The site on this non-canonical purine NTP pyrophosphatase from Bacillota poses a mixed chemical problem. Aromatic and aliphatic side chains lie across helices, strands and loops, with charged and polar groups among them, so a binder must cover nonpolar surface while leaving polar atoms a partner or access to water. All structures and outcomes here come from computational prediction, and none has been tested experimentally.

Target sequence: MEIIYATSNAVKFEIATTVLRETNMTLKQSNIDVPEIQSMKVEDIARFSSIWARDKLGSSVIVTDVGLYINALNGFPGPFVKFANYWLTAEDVIKLLEDKEDRTVYIKECLAFCEIDSEPLIFQKQIKGTITKEIRSENGSLMDKLVIPENDSLLLDIPSNEFISFWVKHSAFNPFKEWIQTGKTFDKC

Starting minibinder, 63 residues: MSEAQEKFYRKVILRAAKKYIERKAAGELDDDDDDVDDGGFSYKAFRAAVIESYDEIAREEYG

Predicted starting complex, target first:
Amino acid sequence: MEIIYATSNAVKFEIATTVLRETNMTLKQSNIDVPEIQSMKVEDIARFSSIWARDKLGSSVIVTDVGLYINALNGFPGPFVKFANYWLTAEDVIKLLEDKEDRTVYIKECLAFCEIDSEPLIFQKQIKGTITKEIRSENGSLMDKLVIPENDSLLLDIPSNEFISFWVKHSAFNPFKEWIQTGKTFDKC
Amino acid sequence: MSEAQEKFYRKVILRAAKKYIERKAAGELDDDDDDVDDGGFSYKAFRAAVIESYDEIAREEYG
């Protein structure tokens, strides 16, 4: 079965195809510009985006979205991690945390699968981690510079030969794959 | 976007983040439970902080 993954990110596409290897699913990449709604929940953003992309492309689609939730900052930046990455530095985030002891953080990925004439199905995965105490590089996104996943190294320090396998392990495509493998059909009901 | 506009919006976002964090911690926000996602983030509270911070900084720099 063929599904369009509406993403312009080649690395996200590689991760998705790796997760779905050995299934009967075939992904095609589409890099159309999908509008995002002004909503606080990553699942609502993904749901809207999947409906729009399905209607635009005339095909079953997948979209994904990501949020970064820093516990001591009351969930900030949440689904606005892209805006936070543009406007704030990793040092700004460390400064916001300077008088707080809880360094717990969650990265939440939401996948919306939208078939023709159907409401979207939502799949989610999250990573628990901690915010680092020290910034070691000017390069990379806020997540790369700040997040140490539970039982792992700082995201920025993951060796290039382990990068794909790490993200394959944590992808929202895993619960989607599991749903496929329980005998679900992708044909319209 | 100009360098001056980027500096202006950076100030707005940083101030808004500080307001949001302090207000949620103090329990001072008029929250709607439907507004808060599973990670505890309140969009309504953050948006209010952004609007306030924008107005404050605009007055400080241009008023």
């Amino acid at each position: 079965m063929e599904i369009i993954y509406a993403t312009s990110n080649a690395v996200k596409f590689e991760i998705a195809t790796t997760v779905l290897r050995e299934t009967n699913m075939t992904l095609k990449q589409s890099n159309i510009d999908v509008p995002e709604i002004q909503s606080m929940k990553v699942e609502d953003i993904a749901r809207f985006s999947s409906i729009w992309a399905r209607d635009k492309l005339g095909s079953s689609v997948i979209v994904t979205d990501v949020g970064l939730y820093i516990n001591a900052l009351n969930g900030f930046p949440g689904p606005f991690v892209k805006f936070a990455n543009y406007w704030l530095t990793a040092e700004d985030v460390i400064k916001l945390l300077e008088d707080k002891e809880d360094r717990t953080v969650y990265i939440k990925e939401c996948l919306a699968f939208c078939e023709i004439d159907s409401e979207p199905l939502i799949f989610q995965k999250q990573i628990k981690g901690t915010i680092t105490k020290e910034i070691r590089s000017e390069n990379g996104s806020l997540m790369d510079k700040l997040v140490i996943p539970e039982n792992d190294s700082l995201l920025l320090d993951i060796p290039s030969n382990e990068f794909i396998s790490f993200w394959v392990k944590h992808s929202a495509f895993n619960p989607f794959k599991e749903w496929i493998q329980t005998g679900k059909t992708f044909d319209k009901c | 976007m100009s360098e001056a506009q980027e500096k202006f919006y950076r100030k707005v976002i940083l101030r808004a983040a500080k307001k949001y964090i302090e207000r949620k911690a103090a329990g001072e926000l008029d929250d709607d439970d439907d507004d808060v996602d599973d990670g505890g983030f309140s969009y309504k509270a953050f948006r209010a902080a952004v609007i306030e911070s924008y107005d404050e900084i605009a007055r400080e720099e241009y008023g």

The binder's first helix runs along target W87, L88, F76, L96 and L73. The loop after it sets binder F41 against target Y69 and the stretch from G75 to F80, and the second helix meets target M40, F76 and F80. This design is the first running best.

## Variant 1: F46Y

For F46Y, the predicted change in binding is essentially none. This second-helix residue rests against target F76 with either ring, and the added hydroxyl finds no hydrogen-bond partner on the target. The binder keeps F46.

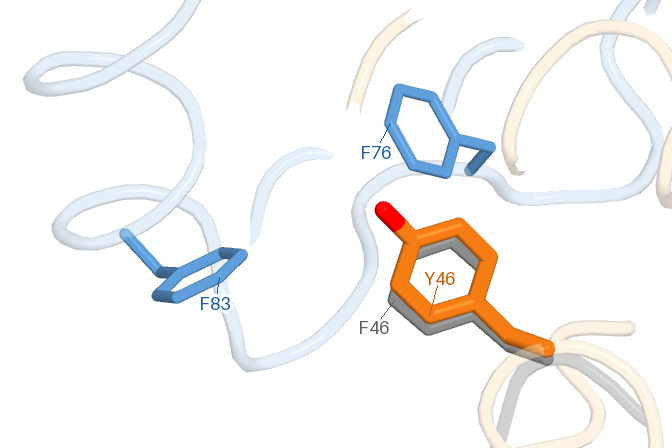
F46Y beside target F76 and F83, with the old side chain in gray, the new one in orange and target residues in blue. Dashes in these pictures mark polar contacts in a single prediction; some don't hold up in repeat predictions, and the text doesn't count them.

## Variant 2: R10K

R10K registers as probably neutral for predicted affinity. Arginine and lysine both form a salt bridge from the first helix to target D92, suggesting that either positive group serves. R10 stays.

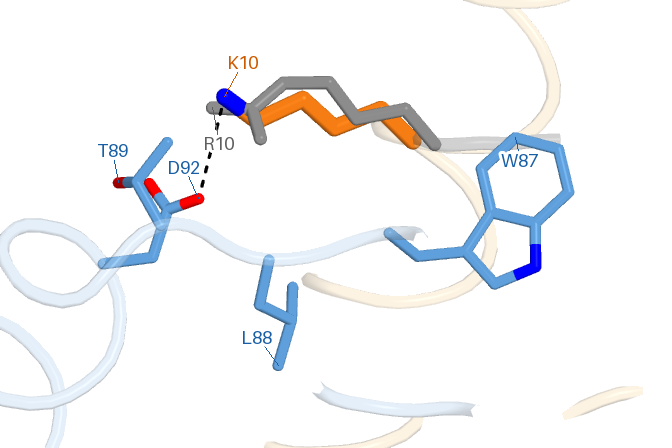
R10K with target W87, L88, T89 and D92.

## Variant 3: K24V

The binder is changed by K24V, and no net effect on binding is predicted. Valine preserves the first helix's contact with target N74, which apparently needs no charge. Elsewhere, the salt bridge from binder D38 to target K108 is lost without evident cost. The change is not kept.

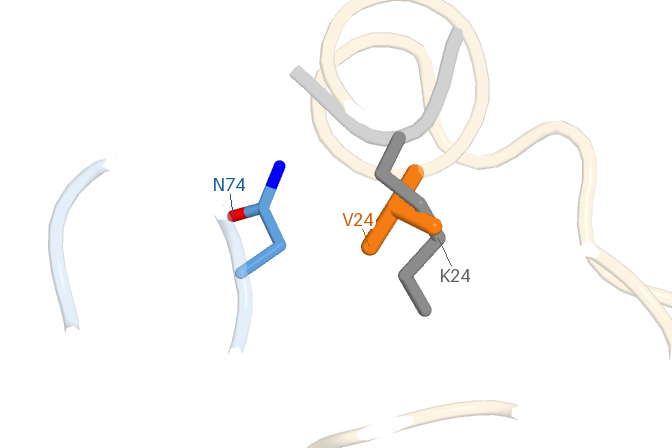
K24V next to target N74.

## Variant 4: I13F

The I13F variant is expected to bind more tightly than the running best. Isoleucine at this first-helix position touches target W87 and L88, whereas phenylalanine also reaches F76, F83 and A84. The larger ring probably fills this aromatic-rich patch more completely. Binder F46 gains contact with target F80, while binder Y43 loses target M40. I13F is carried forward.

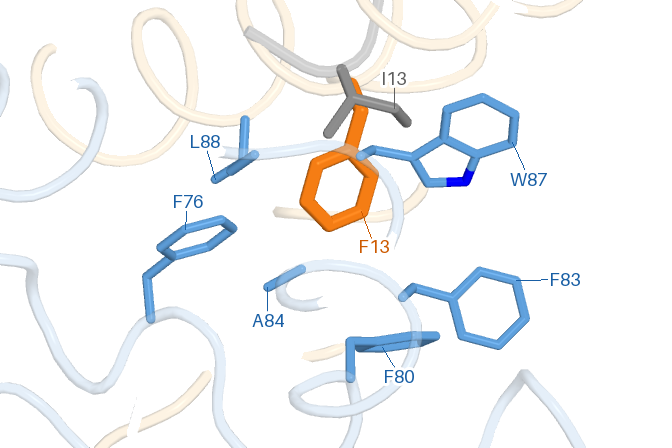
I13F among target F76, F80, F83, A84, W87 and L88.

## Variant 5: E6D

For E6D, computed binding is about unchanged. Both acids hydrogen-bond from the first helix to target Y86, and the shorter one lies against Y86 instead of target W87. The exchange appears even, and E6 remains.

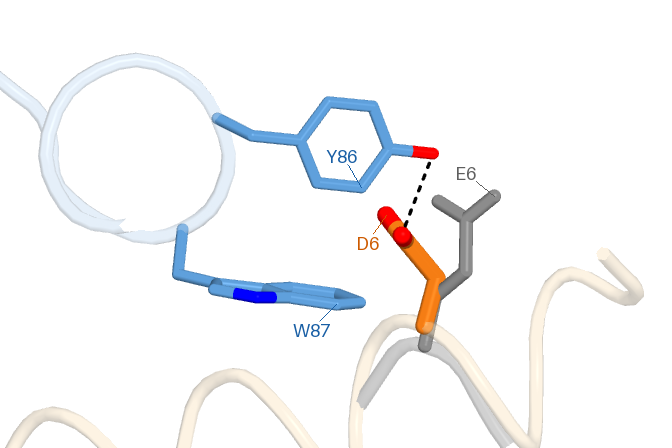
E6D beside target Y86 and W87.

## Variant 6: I21L

I21L registers as a large loss in predicted affinity. In the first helix, I21 nestles against target L73 and L96 while its backbone hydrogen-bonds to target N74. With leucine, the binder cannot be placed reliably, so there are no new contacts to explain the loss. The isomers differ in branching, which suggests that shape matters in this design. I21 stays.

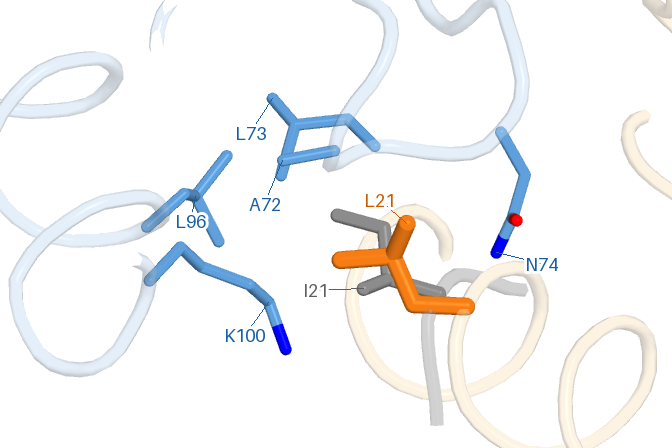
I21L with target L73, N74 and L96.

## Variant 7: F13W, I21H and D37Q

The binder is changed by F13W, I21H and D37Q, and severe impairment of modelled binding follows. The changes enlarge the ring facing target F83 and W87, put a polar ring at the position facing target L73 and L96, and neutralize a loop residue that touched target K41 and hydrogen-bonded to target Y69. No dependable bound arrangement emerges, and the loss cannot be assigned to any one change. None is kept.

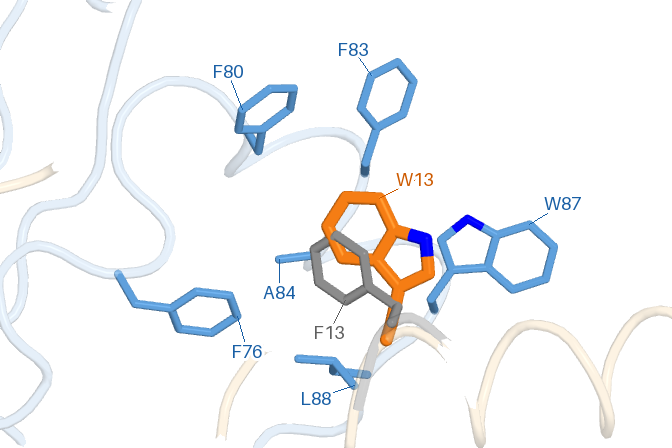
F13W among target F76, F83, A84, W87 and L88.

## Variant 8: G39Y

The G39Y variant is predicted to bind more tightly than the running best. The loop glycine only grazes target Y69, G75 and K108. Tyrosine lies against target Y69, Y106 and K108 and hydrogen-bonds to Q126, so its ring and polar tip plausibly suit these partly aromatic, partly polar strands. Binder D37 and F41 give up their contacts with target Y69, and binder Y43 regains target M40. G39Y joins I13F.

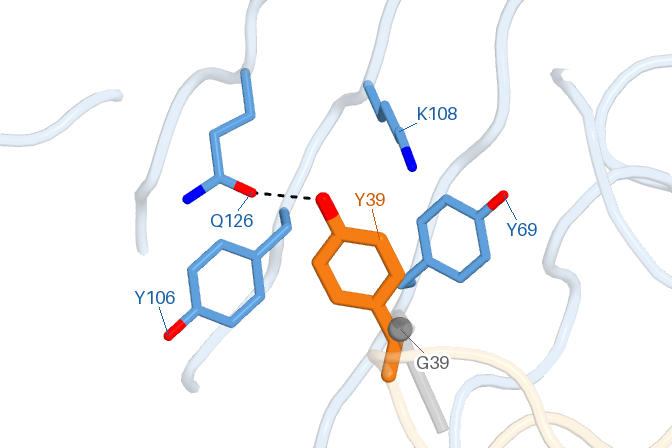
G39Y with target Y69, Y106, K108 and Q126.

## Variant 9: E6F, D38E and Y43A

For E6F, D38E and Y43A together, the predicted change in binding is an increase. In the first helix, F6 gives up a hydrogen bond to target Y86 but lays a ring against both Y86 and W87. In the loop, where D38 has no stable contact in the running best, E38 forms a salt bridge with target K108, although it also approaches the like charge of target E43.

In the second helix, A43 retains target M40 and F80 while releasing Q38 and S39. Binder F41 recovers target Y69, and binder L14 leaves target D92. The aromatic packing and salt bridge may both help, but no change is isolated. All three are carried forward.

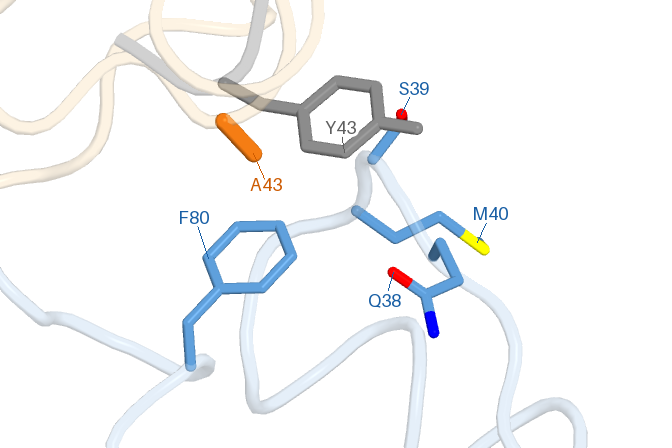
Y43A beside target Q38, S39, M40 and F80.

## Variant 10: I21M

I21M registers as a loss in predicted affinity. Methionine still touches target L73 but loses target L96 and the backbone hydrogen bond to target N74, and binder F41 parts from target Y69. The flexible, unbranched chain may seat this part of the helix less well. I21 is retained.

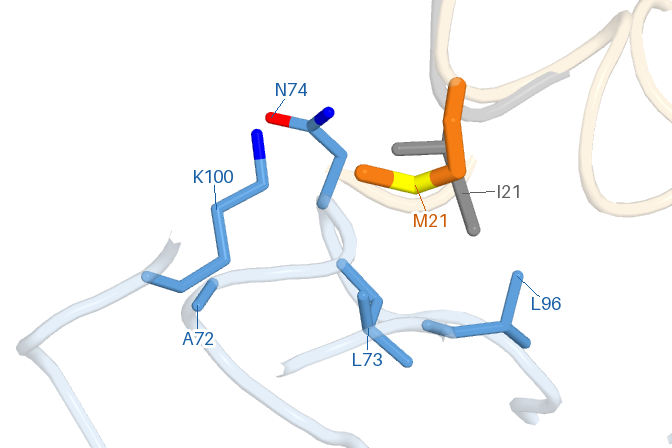
I21M with target L73, N74 and L96.

## Variant 11: I21V, D37E and G40Y

The binder is changed by I21V, D37E and G40Y, and the predicted result is impaired binding. The smaller V21 keeps target L73 and the hydrogen bond to N74 but no longer reaches L96. In the loop, E37 trades contact with target K41 for a salt bridge to target K108, which binder E38 loses. Y40, like the glycine before it, only brushes the target. Lost nonpolar packing is a possible cause, though the changes are not separated. None is adopted.

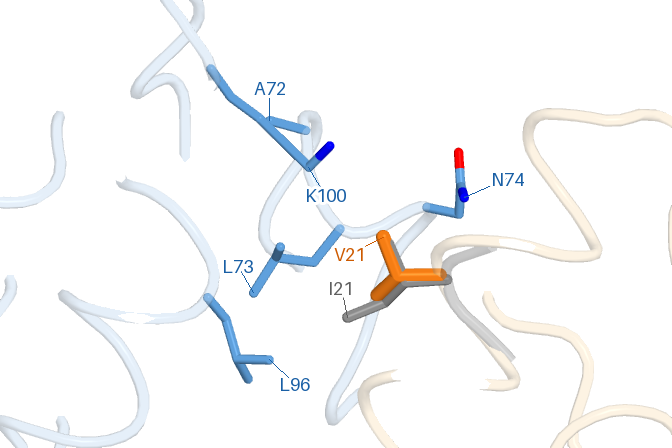
I21V near target L73, N74 and L96.

## Variant 12: A17L, Y20T and V36E

The variant with A17L, Y20T and V36E is expected to bind less tightly than the running best. In the first helix, T20 loses tyrosine's packing against target N74 and F76 and its hydrogen bond to the N74 backbone. L17 keeps target F76 and adds L88, but binder F13 loses target F76, A84 and L88, perhaps through crowding one helical turn away. Loop residue 36 remains peripheral. Either helix change could account for the loss, and the running best stands.

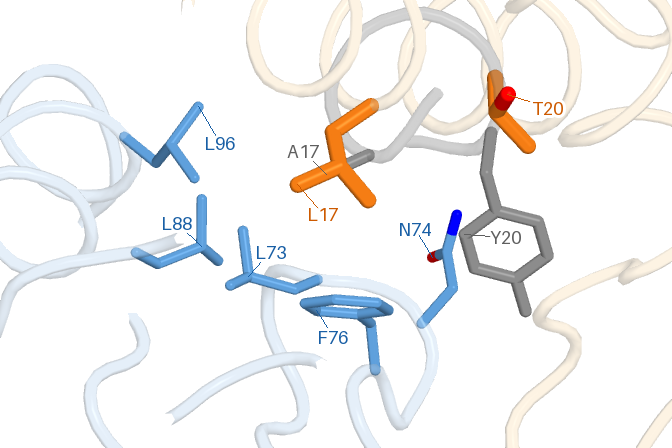
A17L and Y20T with target L73, N74, F76, L88 and L96.

## Variant 13: F6H, I21L and K24V

For F6H, I21L and K24V together, predicted binding is about unchanged. H6 stays against target W87 and replaces packing on target Y86 with a hydrogen bond to its backbone. V24 keeps target N74, while L21 holds only target L73. Binder L14 now reaches target L96, which may offset the loss of that contact at position 21. Given the large predicted penalty for I21L in variant 6, its effect appears to depend on the surrounding sequence. These changes are not kept.

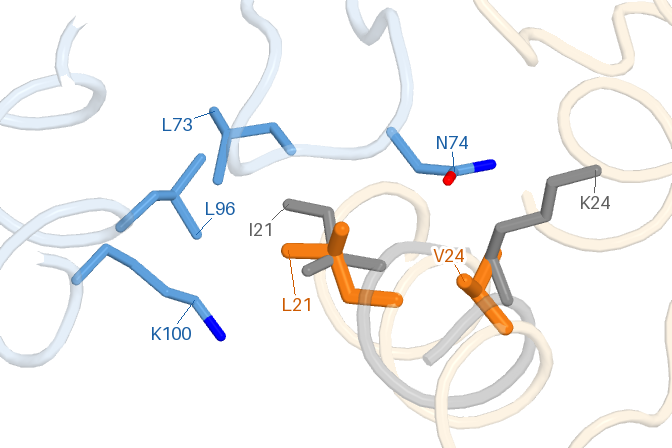
I21L and K24V with target L73, N74, L96 and K100.

## Variant 14: M1L

M1L registers as probably neutral for computed affinity. Either nonpolar side chain at the binder's N-terminus leans on target W87, apparently equally well. M1 stays.

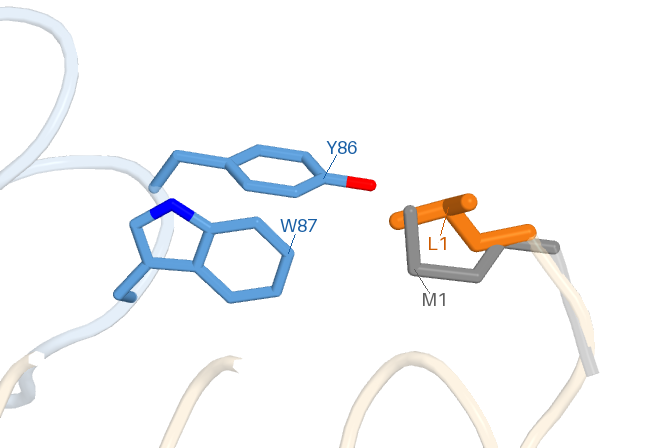
M1L beside target Y86 and W87.

## Variant 15: V36Y, F41L and F46W

The binder is changed by V36Y, F41L and F46W, and a large impairment of binding is predicted. In the loop, L41 retains target G75, P79 and F80 but loses Y69, F76, P77 and G78. Y36 still only skims target K41, and W46 meets target F76 and F80 as phenylalanine does. Losing the broad ring at position 41 is the likeliest cause, although F41L is not tested alone. All three are discarded.

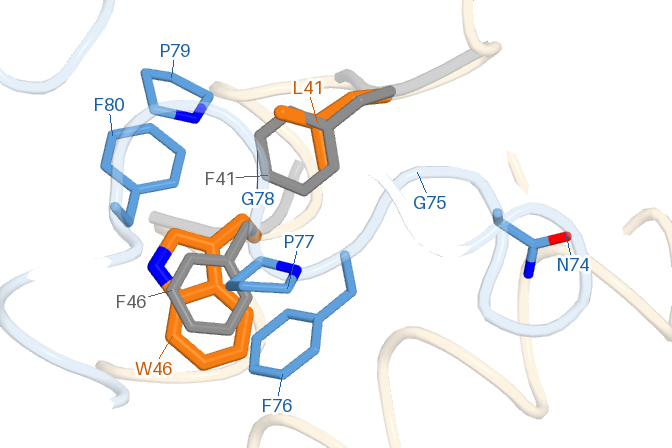
F41L and F46W along the target loop from N74 to F80.

## The final design and the target's preferences

The overall best is variant 9, which carries E6F, I13F, D38E, G39Y and Y43A. It is predicted to bind far better than the starting design, and its interface is modelled with confidence.

Final sequence: MSEAQFKFYRKVFLRAAKKYIERKAAGELDDDDDDVDEYGFSAKAFRAAVIESYDEIAREEYG

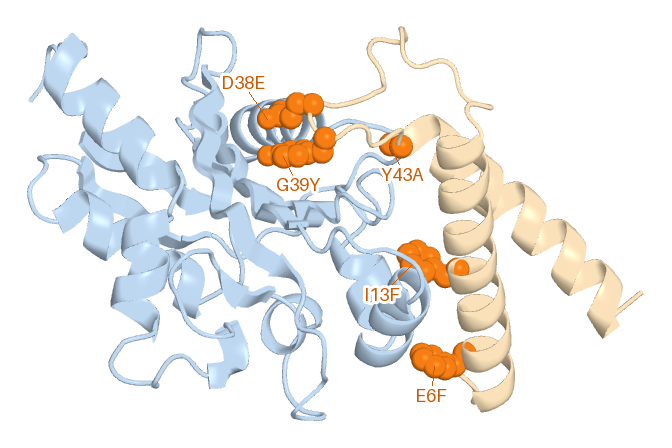
The final complex, with the target in pale blue, the binder in pale orange and side chains that differ from the start as orange spheres.

The predictions favor aromatic side chains where they can lie against the target's own rings. The clearest cases, each tested alone, are phenylalanine at binder position 13, by target F76, F83 and W87, and tyrosine at 39, by target Y69, Y106 and Q126. Combined changes also support keeping binder F41 on the target's G75 to F80 loop, Y20 by target N74, and a small residue at 17. Binder F6, E38 and A43 are favored as a set. Isoleucine is the safest choice at 21, where it spans target L73 and L96.

Conservative changes at binder positions 1, 10 and 46, or valine at 24, make little predicted difference. The predictions argue against shrinking the rings at 20 and 41 or adding bulk at 17, and against replacing I21, for which leucine is tolerated only in a later design with accompanying changes.